The target is a DUF1659 domain-containing protein from Philodulcilactobacillus myokoensis.

Target sequence: MIKRQWNKTNVVYKMAGIKHPNGLKRSFNNVIAEVSDQQLATFGKILETLSDGDKFESATITDNTQVFDVNA

Starting nanobody, numbered sequentially along the chain: QVQLVQSGGGLVQAGGSLRLSCAASVRSYSIALMGWYRQAPGKQRELVADILSDYSTKYADSGKGRFTISRDNAKNTVYLQMNRLKPEDTAVYYCHAFSFSRDGGAAWGQGTQVTVSS

Here is the predicted structure of the unmutated complex.
């Protein structure tokens, strides 16, 4: 039997602005599986509000999921 | 839906200290942002402090230097240490959180009264 197991999802935001012209990465680990685009956009705006002039450029999602044979 | 349960608060004389606590009901993931707002009678709700899961903080000017926000990511709990309290700090204090949950992320605590007597 082939089993798929989600282990973790991490999100890295890239922020940029006058204080960070080459970009600033901010990591948010252990988020839910299947995080939605709207959730990512909403939190990106929150980060802009908390920052001093930085703009949300991108969010990179990294999923760790294993596929293995439980009977092998 | 994430539920936030607050504790702490109460009546204190000016110059005194209080510590507020707020725990989230979720254990399977980290809460990306936790923080505190307050609302005095006849005023709009205002930010007091926010703390992100990477422990970066933002403080409103009204409490800067007197208030300290901290969090325990393993317990998904946020704390607000309030020192040198003034009568103008009297308000209902609300815990606030954003998480990447299926329910859209934003949650508020029930509120706790802080009263600072002169």
């Amino acid at each position: 039997m082939i089993k798929r197991q989600w282990n973790k999802t991490n999100v890295v935001y890239k922020m940029a602005g006058i204080k960070h012209p080459n970009g600033l990465k901010r990591s948010f680990n252990n988020v839910i599986a299947e995080v939605s685009d709207q959730q990512l956009a909403t939190f990106g705006k929150i980060l802009e509000t908390l920052s001093d002039g930085d703009k949300f450029e991108s969010a990179t999602i990294t999923d760790n999921t294993q596929v293995f044979d439980v009977n092998a | 839906q994430v539920q936030l349960v607050q504790s702490g608060g109460g009546l204190v004389q000016a110059g005194g200290s209080l510590r507020l606590s707020c725990a989230a009901s979720v254990r399977s993931y980290s809460i990306a942002l936790m923080g505190w707002y307050r609302q005095a009678p006849g005023k709009q709700r205002e930010l007091v402090a926010d703390i992100l899961s990477d422990y970066s903080t933002k403080y409103a000017d009204s409490g800067k230097g007197r208030f300290t926000i901290s969090r325990d990511n393993a317990k998904n709990t946020v704390y607000l240490q309030m020192n040198r309290l003034k009568p103008e700090d009297t308000a209902v204090y609300y815990c606030h959180a954003f998480s990447f949950s299926r329910d859209g992320g934003a949650a508020w605590g029930q509120g706790t009264q802080v009263t600072v007597s002169s």

All structures and binding effects described here are computed, and however plausible they seem, none has been measured.

The first variant carries S56->F in CDR2, and computed binding goes up. The starting nanobody cannot be placed reliably on the target, whereas the variant settles with F56 against target R26. An aromatic ring can cover an arginine's flat guanidinium group and aliphatic stem as serine cannot, which may help fix the orientation. This variant becomes the baseline.

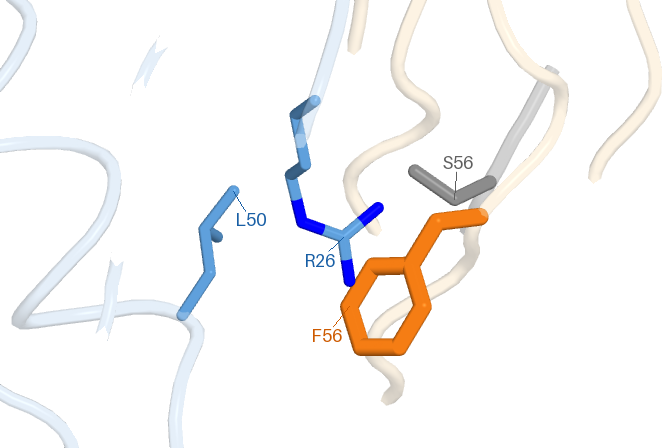
S56->F near target R26 and L50, with the old side chain in gray, the new one in orange and target residues in blue. Only one of the repeated predictions is pictured each time, with dashes for its possible hydrogen bonds; the discussion ignores those that don't recur across predictions.

In CDR1, L33->M is predicted to be neutral. Leucine rests against F43 of the target helix, and the longer, more flexible methionine reaches I46 as well. The extra contact brings no evident gain, so the baseline keeps leucine.

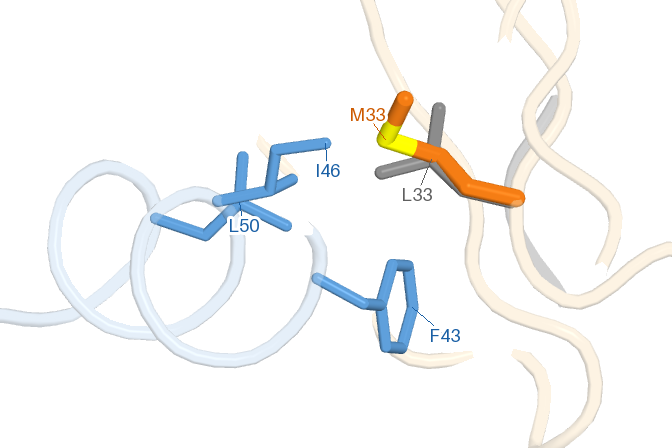
L33->M with target F43, I46 and L50.

With L52->M, D54->K and F98->S together, predicted affinity falls sharply and no reliable binding mode remains. In the baseline, L52 lies against target R26, L47 and L50, D54 forms a salt bridge with R26, and F98 covers T42, F43 and I46 on the helix. Lysine would put a positive charge beside the arginine, and serine would strip away a large nonpolar surface. Either could be costly, but their effects cannot be separated.

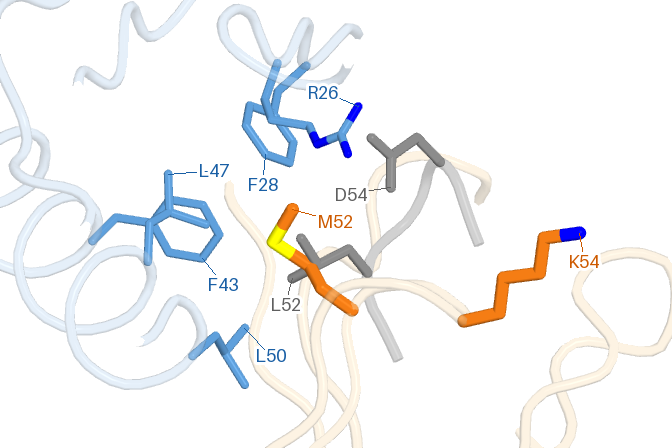
L52->M and D54->K with target R26, F28, F43, L47 and L50.

Combining A32->G, L52->I and F98->L makes the modelled interface deteriorate severely, leaving the placement uncertain. The methyl group of binder A32 touches target F28 and F43, and glycine removes it while loosening the backbone. The other mutations preserve hydrophobicity but alter shape at L52, beside target L47 and L50, and at F98, over the helix. Nonpolar character alone may not be enough here.

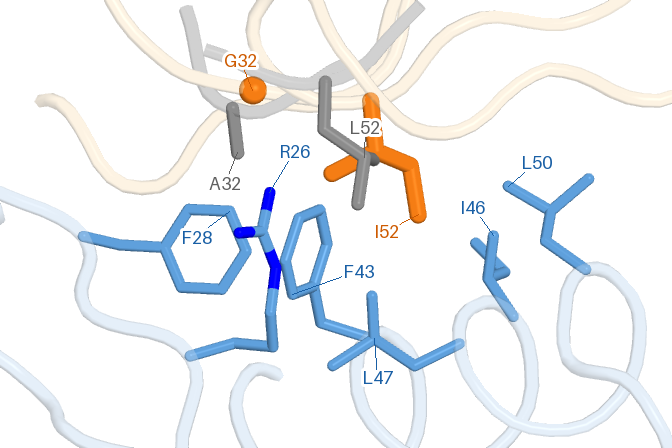
L52->I and A32->G with target R26, F28, F43, I46, L47 and L50.

The CDR3 mutation R102->K leaves computed binding essentially unchanged. Arginine only grazes target I32, and lysine brushes I32 and Q39. An exchange that conserves charge at such a lightly engaged position would be expected to matter little, and R102 is retained.

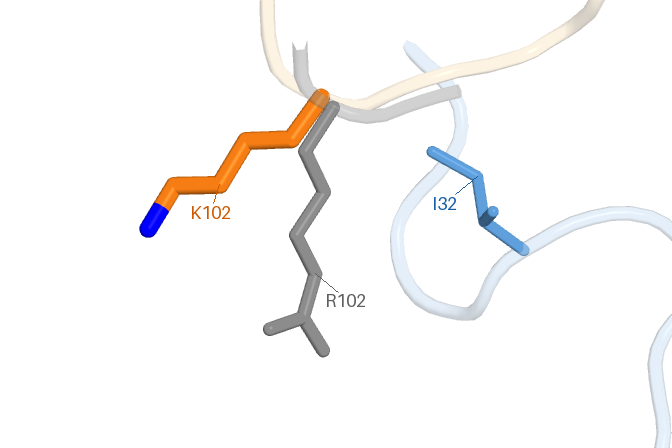
R102->K beside target I32.

The set D54->N, F56->I and F98->L is predicted to be strongly deleterious, and the complex is no longer well defined. Asparagine resembles D54 in shape but lacks the charge that pairs with target R26, while isoleucine removes the ring lying against that same arginine. Leucine also reduces the surface that F98 offers the helix. Weakening both sites at once may explain the loss.

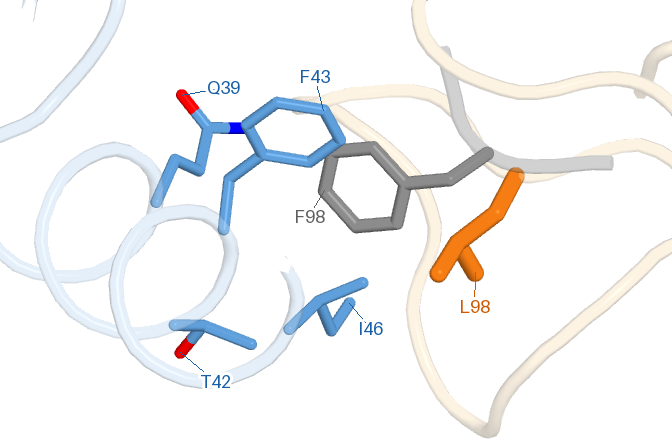
F98->L with target Q39, T42, F43 and I46.

When Y29->F, F56->G, K58->I and G104->L are introduced, computed binding drops steeply, with no dependable docking. In the baseline, Y29 and G104 make only glancing contact with target N30 and Q39, respectively, and K58 leans on L50. Glycine at 56 removes the ring whose arrival first stabilized the model, making it a likely contributor, though the other mutations may share responsibility.

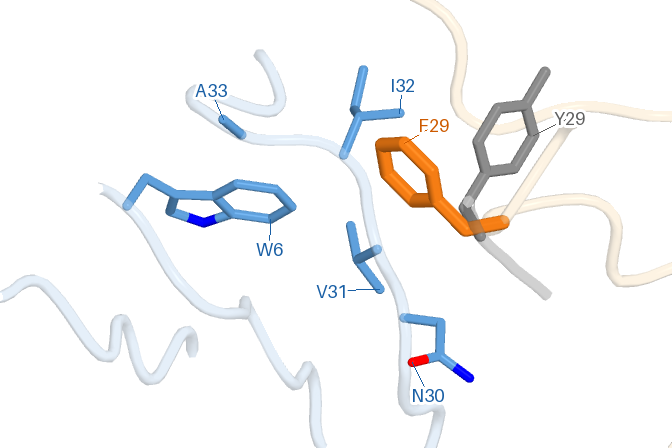
Y29->F with target W6, N30, V31, I32 and A33.

The next variant has L33->W, D54->Y, F56->W and F98->V, and its predicted affinity is far below that of the baseline. Its orientation is unresolved, so only the old contacts offer clues. Bulky rings replace L33 against target F43 and both D54 and F56 at R26, sacrificing the salt bridge, while valine shortens the reach of position 98. Crowding, lost charge and poorer coverage of the helix are all possible causes.

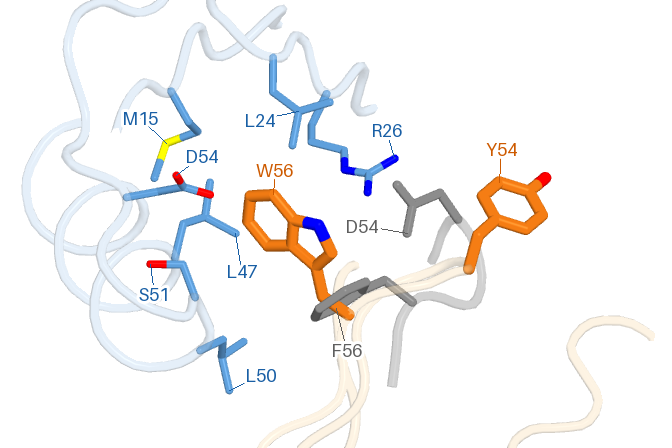
F56->W and D54->Y with target residues including M15, L24, R26, L47 and L50.

For K58->I, R102->P and G104->L, the modelled interface deteriorates and the nanobody's position becomes uncertain. Isoleucine replaces the long lysine stem that meets target L50. R102 and G104 hardly engage I32 and Q39, so their contacts explain little. Adding a proline and removing a glycine may instead restrict the shapes open to CDR3.

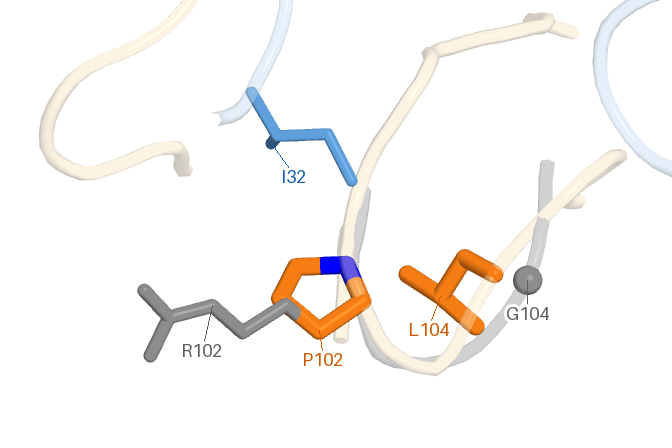
R102->P and G104->L near target I32.

A32->G, L52->F and D54->L together bring a large fall in computed binding, and no convincing complex emerges. Glycine gives up the contact with target F28 and F43, phenylalanine needs more room among R26, L47 and L50, and leucine cannot pair with the charge of R26. The region may need close fit and charge pairing more than added hydrophobic bulk.

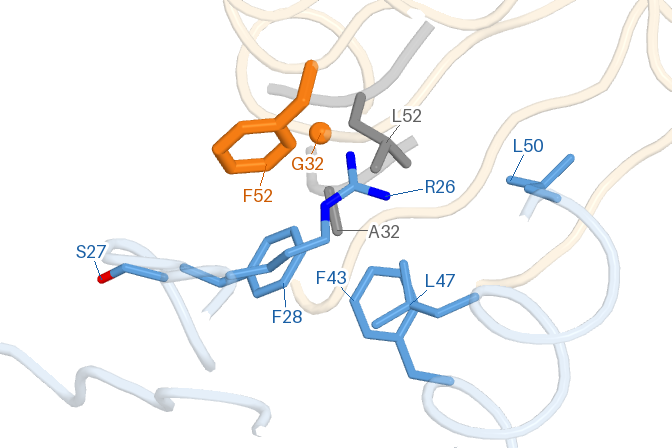
L52->F and A32->G with target R26, S27, F28, F43, L47 and L50.

Predicted affinity falls with L33->V, L52->Q and S101->T, again without a trustworthy placement. Valine may be too short to meet target F43, and glutamine brings a polar amide to the site beside L47 and L50. Binder S101 hydrogen-bonds to target Q39 through its backbone, which threonine could in principle still do, although its branching might alter the loop.

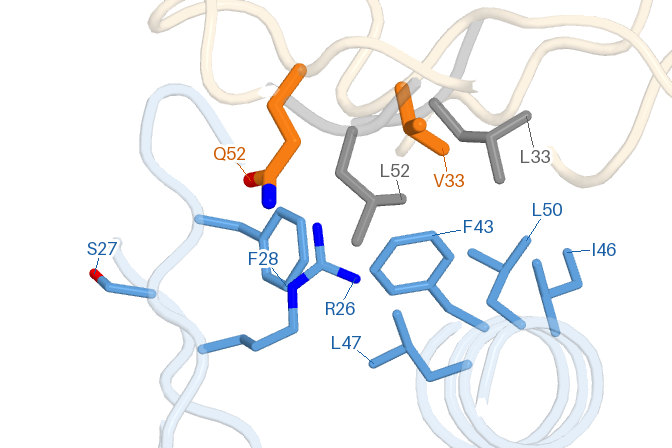
L52->Q and L33->V with target R26, F28, F43, I46, L47 and L50.

The combination Y29->N, S30->G, F100->M and S101->D is predicted to be highly deleterious and yields no settled binding mode. In the baseline, F100 sits among target Y13, V31, V35, Q39, L40 and F43, a largely hydrophobic pocket, and neighbouring S101 bonds to Q39. Binder S30 hydrogen-bonds to the backbone of target N29, while Y29 skims N30. Both loops change together, so no single mutation can be blamed.

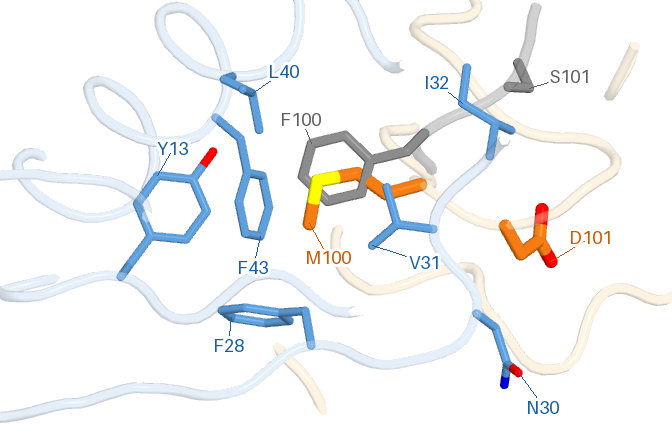
F100->M and S101->D with target Y13, F28, N30, V31, I32, L40 and F43.

With L33->F, F98->L, F100->V and G104->L, computed binding goes down markedly and the docking is unreliable. L33, F98 and F100 all touch target F43, so the packing around that ring changes from several sides, and valine probably underfills the pocket. G104->L also adds bulk near Q39. Every variant containing F98->L has fared badly, but always in the company of other mutations.

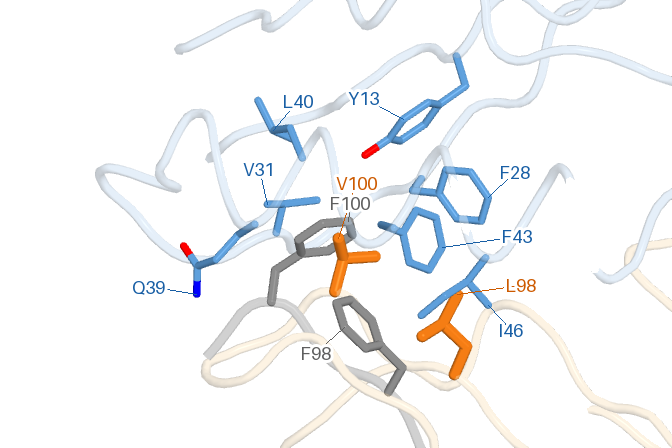
F100->V and F98->L with target Y13, F28, V31, Q39, L40, F43 and I46.

Under S30->L, F100->M and S101->G, the modelled interface improves. L30 trades serine's bond to target N29 for packing and a main-chain hydrogen bond with N30. M100 contacts V11, F28, V31, V35 and F43 and pairs its backbone with that of I32, while G101 preserves the bond to Q39. The unmutated binder R102 now bonds to the backbone of target A33 and rests against E34.

A flexible methionine followed by glycine may let CDR3 lie closer along the target loop. F100->M also appeared in a much poorer variant, so its value seems to depend on context. All three mutations enter the baseline.

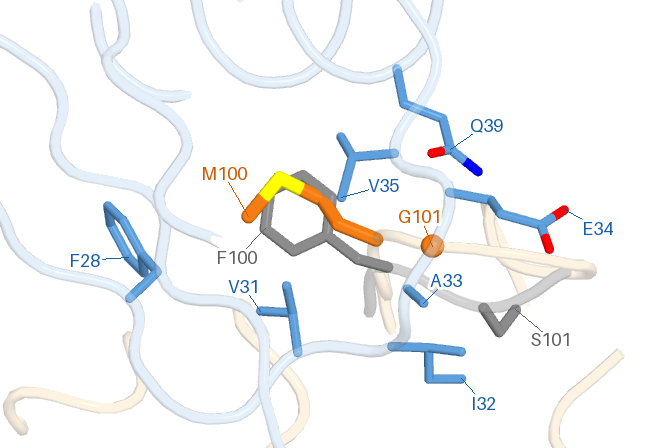
F100->M and S101->G with target F28, V31, I32, A33, E34, V35 and Q39.

Adding L30->T, S99->A, M100->L and A106->P is predicted to be beneficial. T30 keeps the main-chain bond to target N30 without leucine's packing, suggesting that the backbone is what counts there. L100 holds the same pocket and the bond to I32, gaining Q39 and releasing F28. A99 lightly touches I32 as well as Q39, and position 106 has no lasting target contact as either residue. Leucine and proline may make CDR3 more rigid, but the gain belongs to the group, which is carried forward.

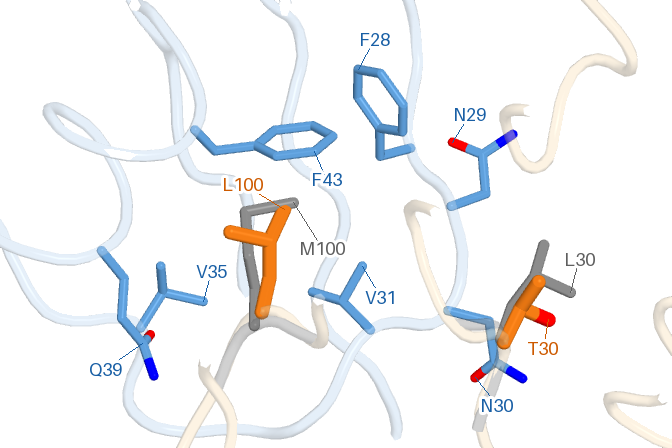
M100->L and L30->T with target F28, N29, N30, V31, V35, Q39 and F43.

The single mutation T57->I lowers predicted affinity. Neither side chain contacts the target persistently, yet binder S28 and T30 lose their hydrogen bonds to target N30, and L52 loses a contact it has by now made with F28. The effect appears indirect, perhaps a shift in CDR2 that alters how the whole nanobody sits. The baseline keeps T57.

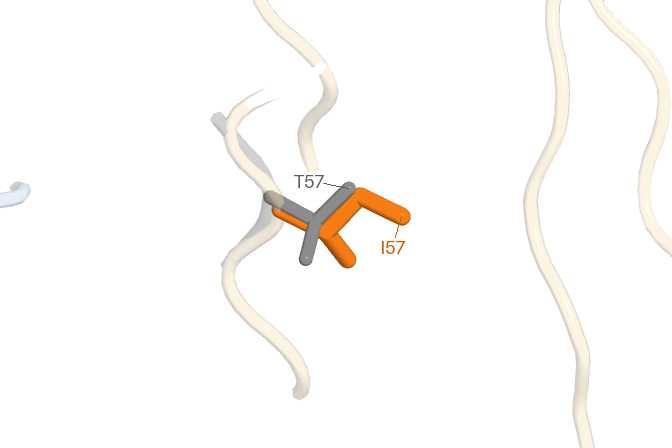
T57->I, with no target residue close enough to be drawn.

Computed binding goes up with A32->P, L33->M and D103->G. P32 meets target F28 and F43 as alanine did, and its ring may add nonpolar surface while stiffening CDR1. M33 again extends from F43 to I46, and position 103 stays clear of steady contact. Because L33->M alone was neutral on an earlier baseline, the benefit may come from the other mutations or from the combination. This variant becomes the baseline.

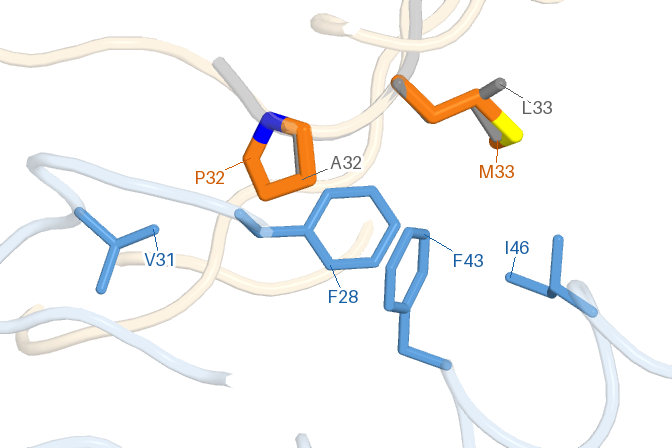
A32->P and L33->M with target F28, V31, F43 and I46.

With G101->K, the modelled interface deteriorates greatly. Lysine retains the backbone bond to target Q39 and adds contact with I32, but L100 shifts, gaining L40 and losing V11. In CDR1, S28 loses its bond to target N30 and Y29 separates from W6. Accommodating a long side chain here seems to displace both loops, at a cost the new contacts do not repay. G101 stays.

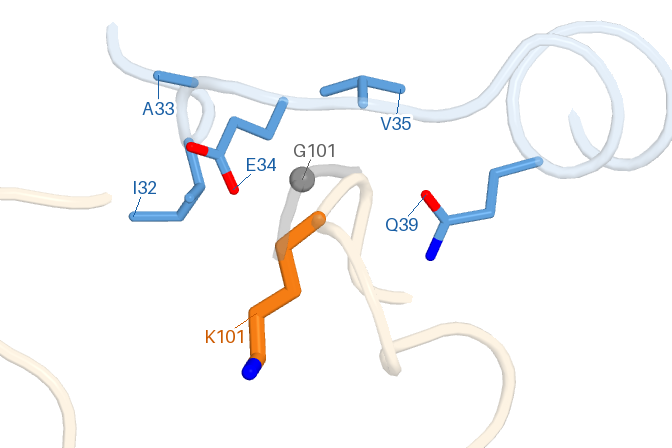
G101->K with target I32, A33, E34, V35 and Q39.

The best design overall carries S30->T, A32->P, L33->M, S56->F, S99->A, F100->L, S101->G, D103->G and A106->P relative to the start. Its predicted binding is far better than that of the starting nanobody, and its interface is modelled with confidence.

Final sequence: QVQLVQSGGGLVQAGGSLRLSCAASVRSYTIPMMGWYRQAPGKQRELVADILSDYFTKYADSGKGRFTISRDNAKNTVYLQMNRLKPEDTAVYYCHAFALGRGGGPAWGQGTQVTVSS

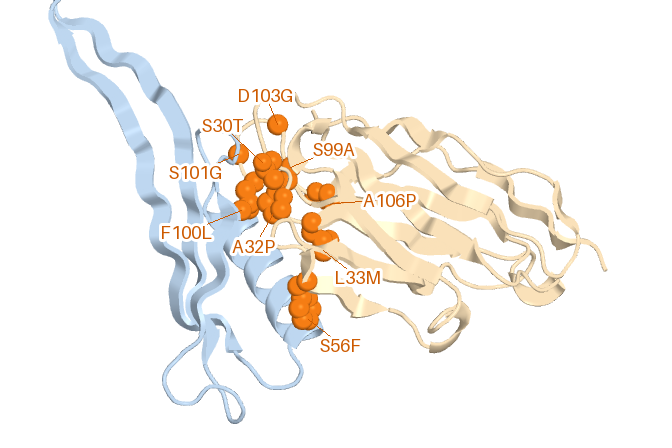
The final complex, with the target in pale blue, the binder in pale orange and side chains that differ from the start as orange spheres.

The predictions favor a binder that surrounds target F43 and its neighbours with well-fitted nonpolar side chains: proline at binder position 32 against F28, methionine or leucine at 33, phenylalanine at 98 along the helix, and leucine at 100 in the pocket lined by V11, V31 and V35. At target R26, they favor an aromatic ring at 56 and an acidic partner at 54, with binder L52 and K58 covering nearby L50.

The target loop from N30 to E34 is held largely by main-chain hydrogen bonds, from binder S28 and T30 to N30, L100 to I32, and R102 to A33. Binder R102 also forms a salt bridge with E34, G101 bonds to Q39, and V26 and Y29 cover I32, with Y29 reaching W6 and V31.

The clearest changes to avoid are lysine at 101 and isoleucine at 57, each predicted to be deleterious alone. Replacing L52 or D54, shrinking F98, and putting glycine at 32 or leucine at 104 are also disfavored, although that evidence comes only from combined mutations.